# Exploring substitutions in a minibinder against a P-II family nitrogen regulator

An isoleucine sits in the middle of this site on a P-II family nitrogen regulator, on a strand that offers a partner both backbone hydrogen bonds and a nonpolar surface. A helix and several loops lie around it.

Target sequence: MESQCVVAIIRPDVLAALRKALHAIHTHGVTISKVRGFGAHLNPYANDEAIGHLKIEIFVRTADVDTLVAAIMKVAHVGAPGDGVIAVLPVSHFYSVHTMTEVLP

Starting 75-residue minibinder: SSDENIHVTGDPEFAKYVRALFRLGDARDAGSDAEVLRILREFMSEVHGVDPSVSNEELLRLASRRMGISLSYVQ

Here is the predicted structure of the unmutated complex.
Amino acid sequence: MESQCVVAIIRPDVLAALRKALHAIHTHGVTISKVRGFGAHLNPYANDEAIGHLKIEIFVRTADVDTLVAAIMKVAHVGAPGDGVIAVLPVSHFYSVHTMTEVLP
Amino acid sequence: SSDENIHVTGDPEFAKYVRALFRLGDARDAGSDAEVLRILREFMSEVHGVDPSVSNEELLRLASRRMGISLSYVQ
Repeated sequence: MESQCVVAIIRPDVLAALRKALHAIHTHGVTISKVRGFGAHLNPYANDEAIGHLKIEIFVRTADVDTLVAAIMKVAHVGAPGDGVIAVLPVSHFYSVHTMTEVLP
Repeated sequence: SSDENIHVTGDPEFAKYVRALFRLGDARDAGSDAEVLRILREFMSEVHGVDPSVSNEELLRLASRRMGISLSYVQ
């Protein structure tokens, strides 16, 4: 069984709408942070005084990836520039520092 | 496993912002425009110093700019 990390760069409205989906996913690792960037997939008009997009990093089991990506896509897609991106990154090993063991997310 | 699965990185102000977004999502799911407006007014007043007596229309315009949420968030 393999672990993966789903990375989404999305508008703040999308995060608000994903609360139920995030709680329904069997995961112990969701990280939310600010992002700044360039590109057609990010809001090119965001400035330093306004939050444009957020980054979410979600460690999941491979079996849950398709469900999670579909949930994010359903909320994030409006058909406009700045809708964001979703990347799925392989995770070779996932460790708990607390238990000092390899675990599944 | 932890009781909290969501970790917010950054300063305490950003953590408040993310928690406000989640509260707004819950209020919208419940269909409560009044609760949405109350959450926005509280956050904008406490974090951005917005006069708590501004109209709902002005509050929504300011929140759209500062929090990055849609003006149609309250219908």

All structures and effects on binding described here were computed with a model, not measured.

In the starting design, the binder's first strand paired with target V30 and I32. Its first helix covered target I32 and reached toward target P12, L15 and R19, while a late loop met target D13. Each candidate was built on the best design so far, the current lead, and compared with it. Residues belong to the binder unless marked as the target's.

## Y17I

Y17, in the first helix, rested against target P12, I51 and L54. Replacing it with isoleucine was predicted to weaken binding. I17 reached only target I51, and F22 lost contact with target I32, although D11 gained a salt bridge to target K34. The smaller side chain probably could not span the same nonpolar patch.

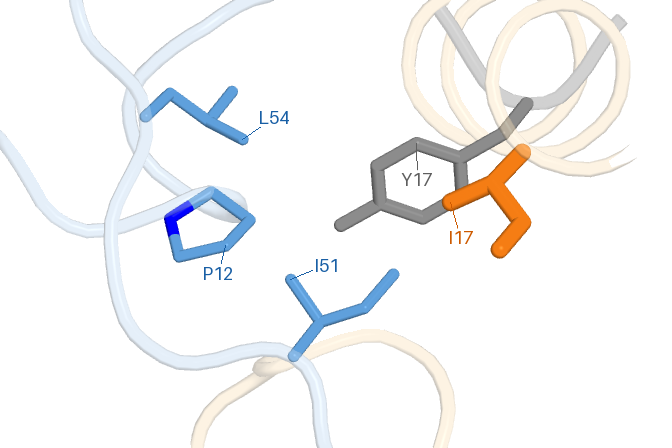
Y17I near target P12, I51 and L54, with the old side chain gray, the new one orange and target residues blue. The close-ups each come from a single predicted structure, whose polar contacts are dashed; a bond that most other predictions lack is treated as absent in the text.

## R28N

R28, also in the first helix, had no consistent contact with the target. With asparagine there, predicted binding weakened, and the model could not place the binder reliably. Contacts do not explain this, though asparagine's poor helix propensity may have mattered.

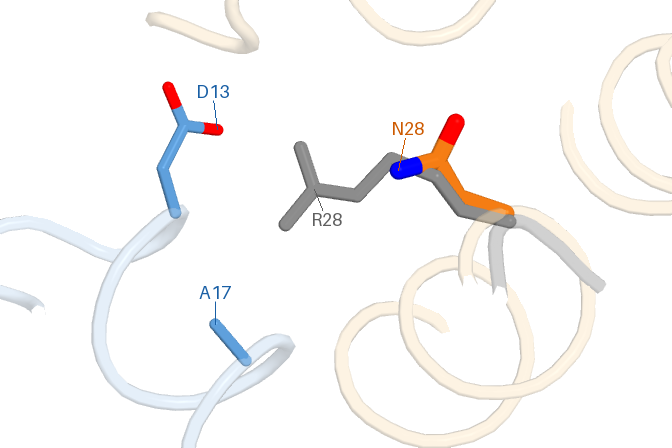
R28N, overlaid on the earlier design's pose, with target D13 and A17.

## F22S + G25V

In the same helix, F22 lay against target L15, R19 and I32, while G25 grazed target A16. This pair was predicted to weaken binding greatly and left the binding pose uncertain. Serine may have stripped away nonpolar cover, or valine may have crowded the target helix; their effects could not be separated.

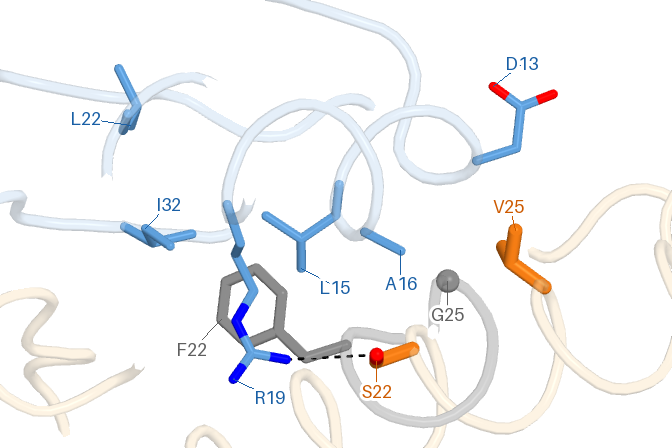
F22S + G25V with target D13, L15, A16, R19, L22 and I32.

## S70D

The backbone of S70, in the late loop, hydrogen-bonded to target D13. Aspartate was predicted to strengthen binding, and this candidate became the current lead. The backbone bond remained, L21 gained contact with target L15 and I69 with target P12, and D26 stopped packing against target R19. An acid beside target D13 is no obvious match, so the benefit may have come from repositioning the loop.

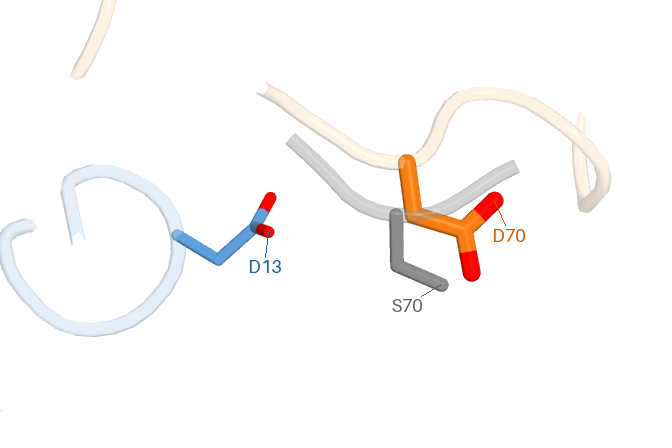
S70D beside target D13.

## I69K

The neighboring I69 sat against target P12 and D13. Lysine weakened predicted binding, so it was not kept. K69 only brushed target D13, and D70 lost its backbone bond to that residue. Nonpolar packing apparently held this loop better than an opposite charge could.

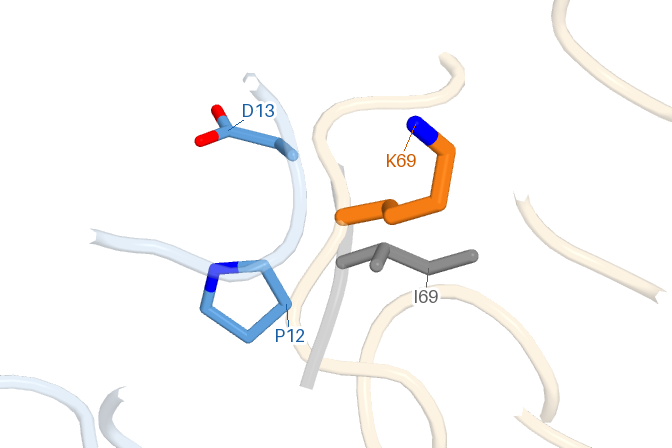
I69K with target P12 and D13.

## S2H + F14Q

S2, near the binder's N terminus, hydrogen-bonded to target H23, and F14 in the first helix covered target I32, S33, K34 and L54. Together the substitutions were predicted to weaken binding. H2 kept the bond and added packing, N5 gained a backbone bond to target G29, and Y17 reached target K34. Q14, however, touched only target K34, making the lost aromatic cover the likelier cause.

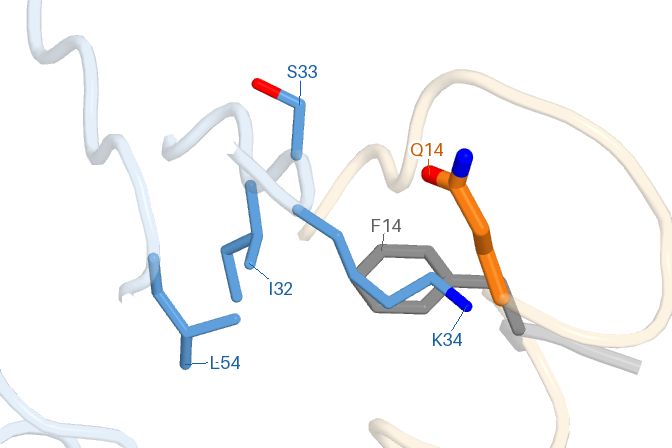
F14Q with target I32, S33, K34 and L54.

## T9A + F22L

T9 paired through its backbone with target I32, and F22 contacted target L15, R19 and I32. The model predicted stronger binding, making this the current lead. A9 preserved the strand pairing, which needs no particular side chain. L22 kept target L15 and R19 but not I32, while I6 gained target R19. Smaller side chains may have let the surfaces settle together, though neither substitution was tested alone.

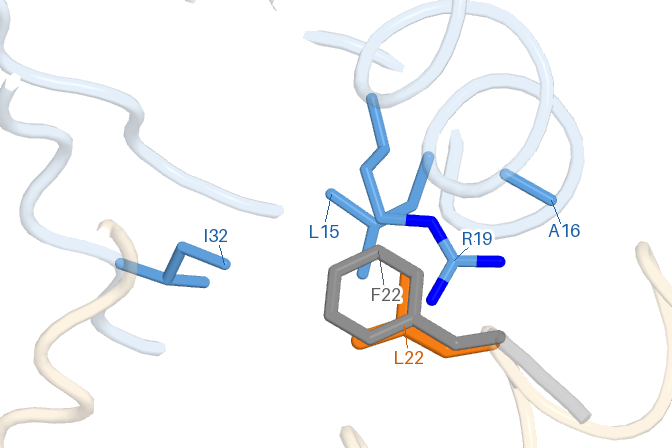
F22L with target L15, A16, R19 and I32.

## S2Y

In the current lead, S2 made no lasting target contact. Tyrosine left predicted binding essentially unchanged and was not adopted. Y2 did lean on target H23, but a contact from a presumably mobile terminus may be worth little.

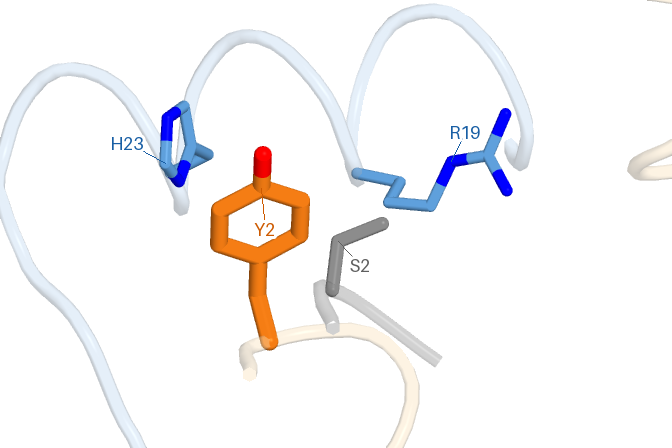
S2Y with target R19 and H23.

## D11A + R66Y

The loop residue D11 grazed target K34, and R66 in the third helix lay just within reach of target E49, A50 and I51. Binding was predicted to weaken. A11 had no regular contact, while Y66 rested on target E49. Each substitution removed a charge near an opposite one on the target, so either could have cost electrostatic attraction.

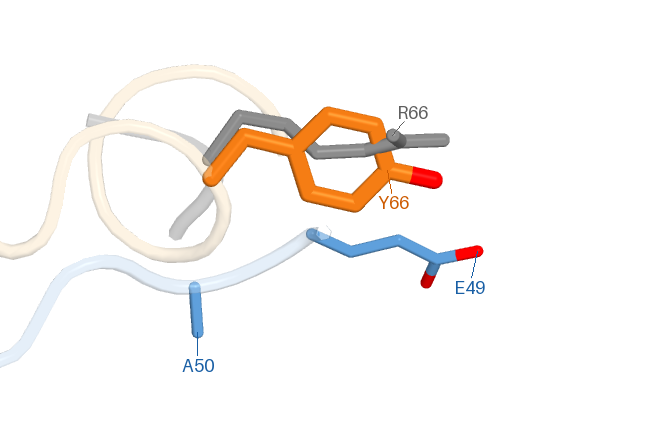
R66Y with target E49 and A50.

## A9T + G25A

A9 was backbone-paired with target I32, and G25 skimmed target A16. Restoring threonine while adding alanine weakened predicted binding. The pairing held and A25 packed against target A16, but Y17 traded target I51 for P12. The added bulk at either position may have shifted the helix.

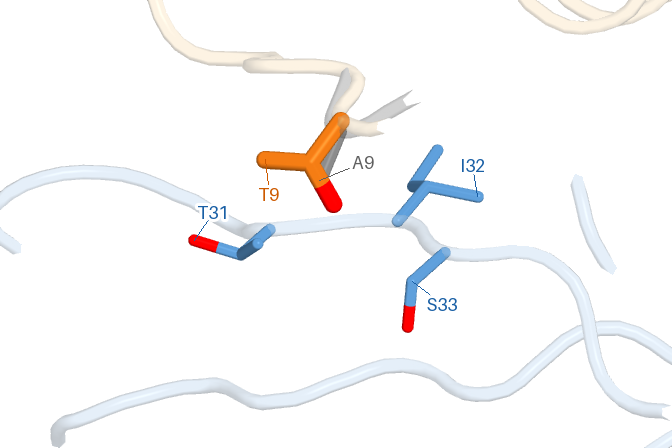
A9T with target T31, I32 and S33.

## N5D + D70S

N5, just before the first strand, touched target H28 and was backbone-paired with target V30; D70 made its backbone bond to target D13. This candidate was predicted to bind more weakly. D5 added hydrogen bonds to target H28 and G29, whereas S70 only brushed target D13. Undoing the earlier S70D gain plausibly outweighed the new bonds.

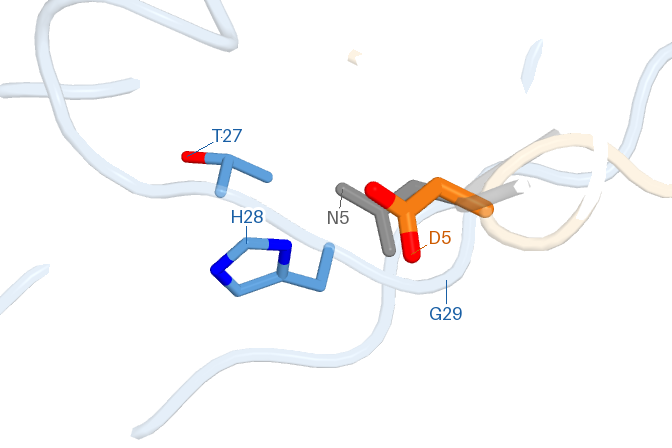
N5D with target T27, H28 and G29.

## F14V + V18F

F14 spanned target I32, S33, K34, I51 and L54, and V18, a helical turn away, sat on target I32. Swapping them produced a large drop in predicted binding strength. V14 lost its contacts, and although F18 reached target L15, I32 and S33, the backbone pairing between A9 and target I32 disappeared. New contacts from Y17, L22 and D26 did not compensate. The relocated ring may have wedged the strands apart while leaving its former patch uncovered.

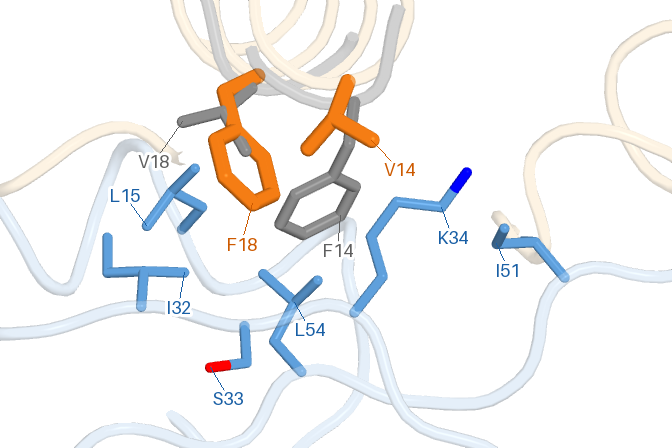
F14V + V18F with target L15, I32, S33, K34, I51 and L54.

## R65L + D70S

R65, in the third helix, lightly touched target A50, while D70 held target D13 through its backbone. Weaker binding was predicted for the pair. L65 stayed peripheral and S70 lost the bond, although Y17 gained target P12 and R66 gained target E49. The reversion was again a suspect, as was removing a positive charge near target E49.

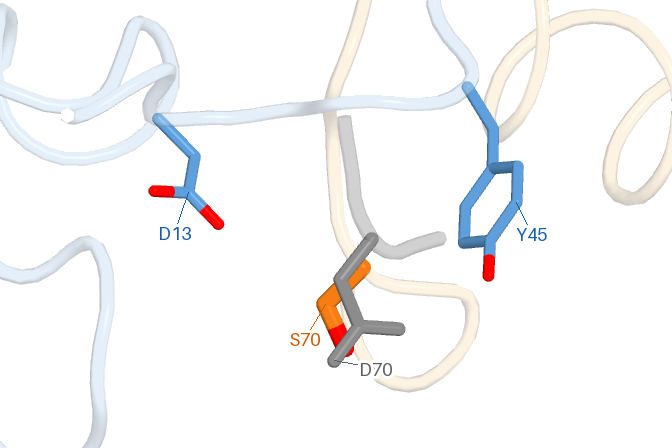
D70S with target D13 and Y45.

## L22V + G68Y

L22 contacted target L15 and R19, and G68 in the late loop skirted target P12, D13 and I51. The substitutions were predicted to weaken binding. V22 kept both partners, and Y68 packed against target A46 and G52 with a backbone bond to target N43. V18 and D26 also gained contacts, but Y17 lost target I51. Tyrosine may have crowded that corner, or valine may have suited the helix less well.

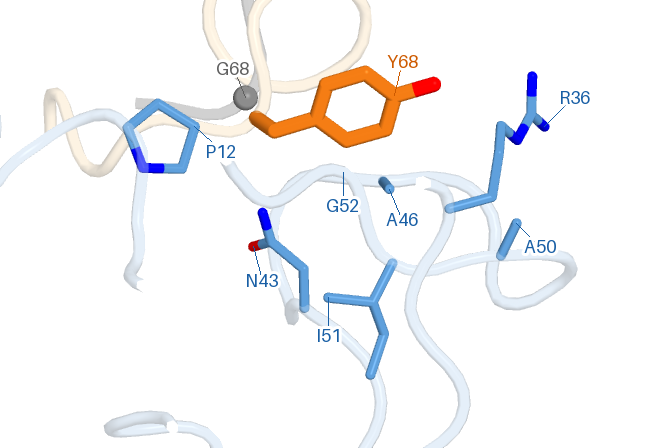
G68Y with target P12, R36, N43, A46, A50, I51 and G52.

## Y17L + D70S

Y17 now rested on target I51, and D70 still had its backbone bond to target D13. Predicted binding weakened sharply, yet L17 and S70 retained those same contacts, which therefore do not explain the loss. Replacing Y17 and having serine at 70 had each ranked lower before, so their costs may have added up.

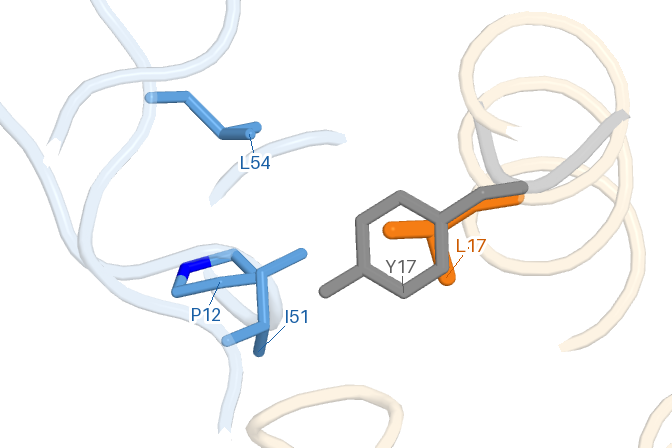
Y17L with target P12, I51 and L54.

## A15E + R23A

Neither A15 nor R23, both in the first helix, made a persistent target contact. The pair was predicted to strengthen binding and became the current lead. The new side chains also stayed clear of the target, but L22 gained a backbone hydrogen bond to target R19. A more negative binder might suit target R19 and K20, although the contacts leave the cause open.

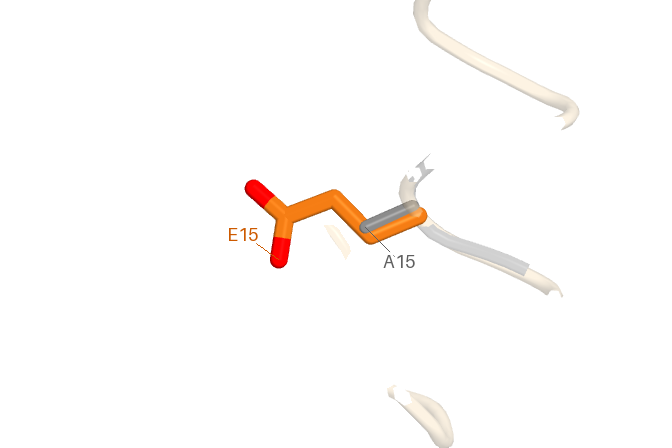
A15E, with no target residue close enough to be drawn.

## H7L + D29E

H7 paired through its backbone with target V30 and I32 and lay against target T31, while D29 in the first helix formed a salt bridge with target K20. The candidate was predicted to weaken binding. L7 and E29 kept all these contacts; N5 gained a bond to the backbone of target H28, and D70 lost its packing against target Y45. That distant loss offered no clear explanation.

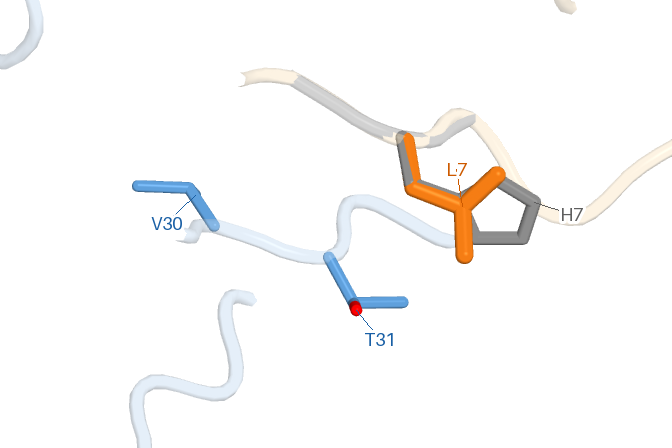
H7L with target V30 and T31.

## The final design

The best design carried T9A + A15E + F22L + R23A + S70D. It was predicted to bind far more strongly than the start, with a confidently modelled interface.

Final sequence: SSDENIHVAGDPEFEKYVRALLALGDARDAGSDAEVLRILREFMSEVHGVDPSVSNEELLRLASRRMGIDLSYVQ

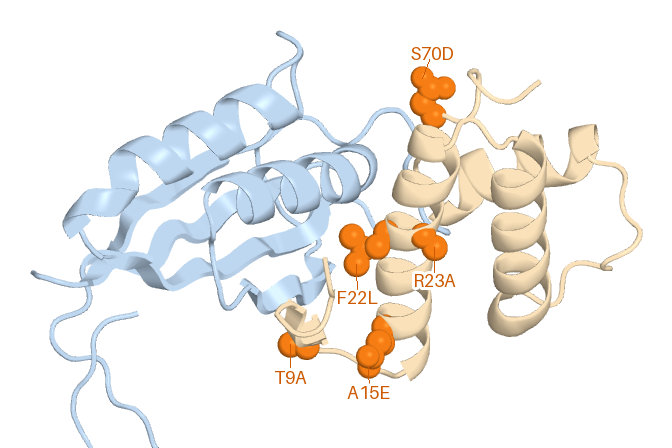
The final complex, with the target pale blue, the binder pale orange and side chains that differ from the start as orange spheres.

## What this target wants

The predictions favor a binder strand paired with target V30 and I32 through the backbones of N5, H7 and A9, with nonpolar cover from I6 and V18 over target I32. They favor aromatics at 14 and 17, facing target I32, I51 and L54, and leucines at 21 and 22 against target P12, L15 and R19.

In the late loop, they favor nonpolar I69 against target P12 and D13, followed by aspartate at 70, which in the final model bonded to target D13 through its backbone and also hydrogen-bonded to target Y45. Complementary charges lined the rim, though their individual worth was not isolated: D3 and D26 met target R19, D29 met target K20, and R65 and R66 met target E49.

The predictions argue against aliphatic replacements for Y17, lysine at 69, asparagine at 28 and a return to serine at 70. Less certainly, since these came in pairs, they disfavor shrinking F14, serine at 22 and added bulk at 18, 25 or 68. Extra contacts alone were a poor guide, as several candidates gained them and were still predicted to bind more weakly.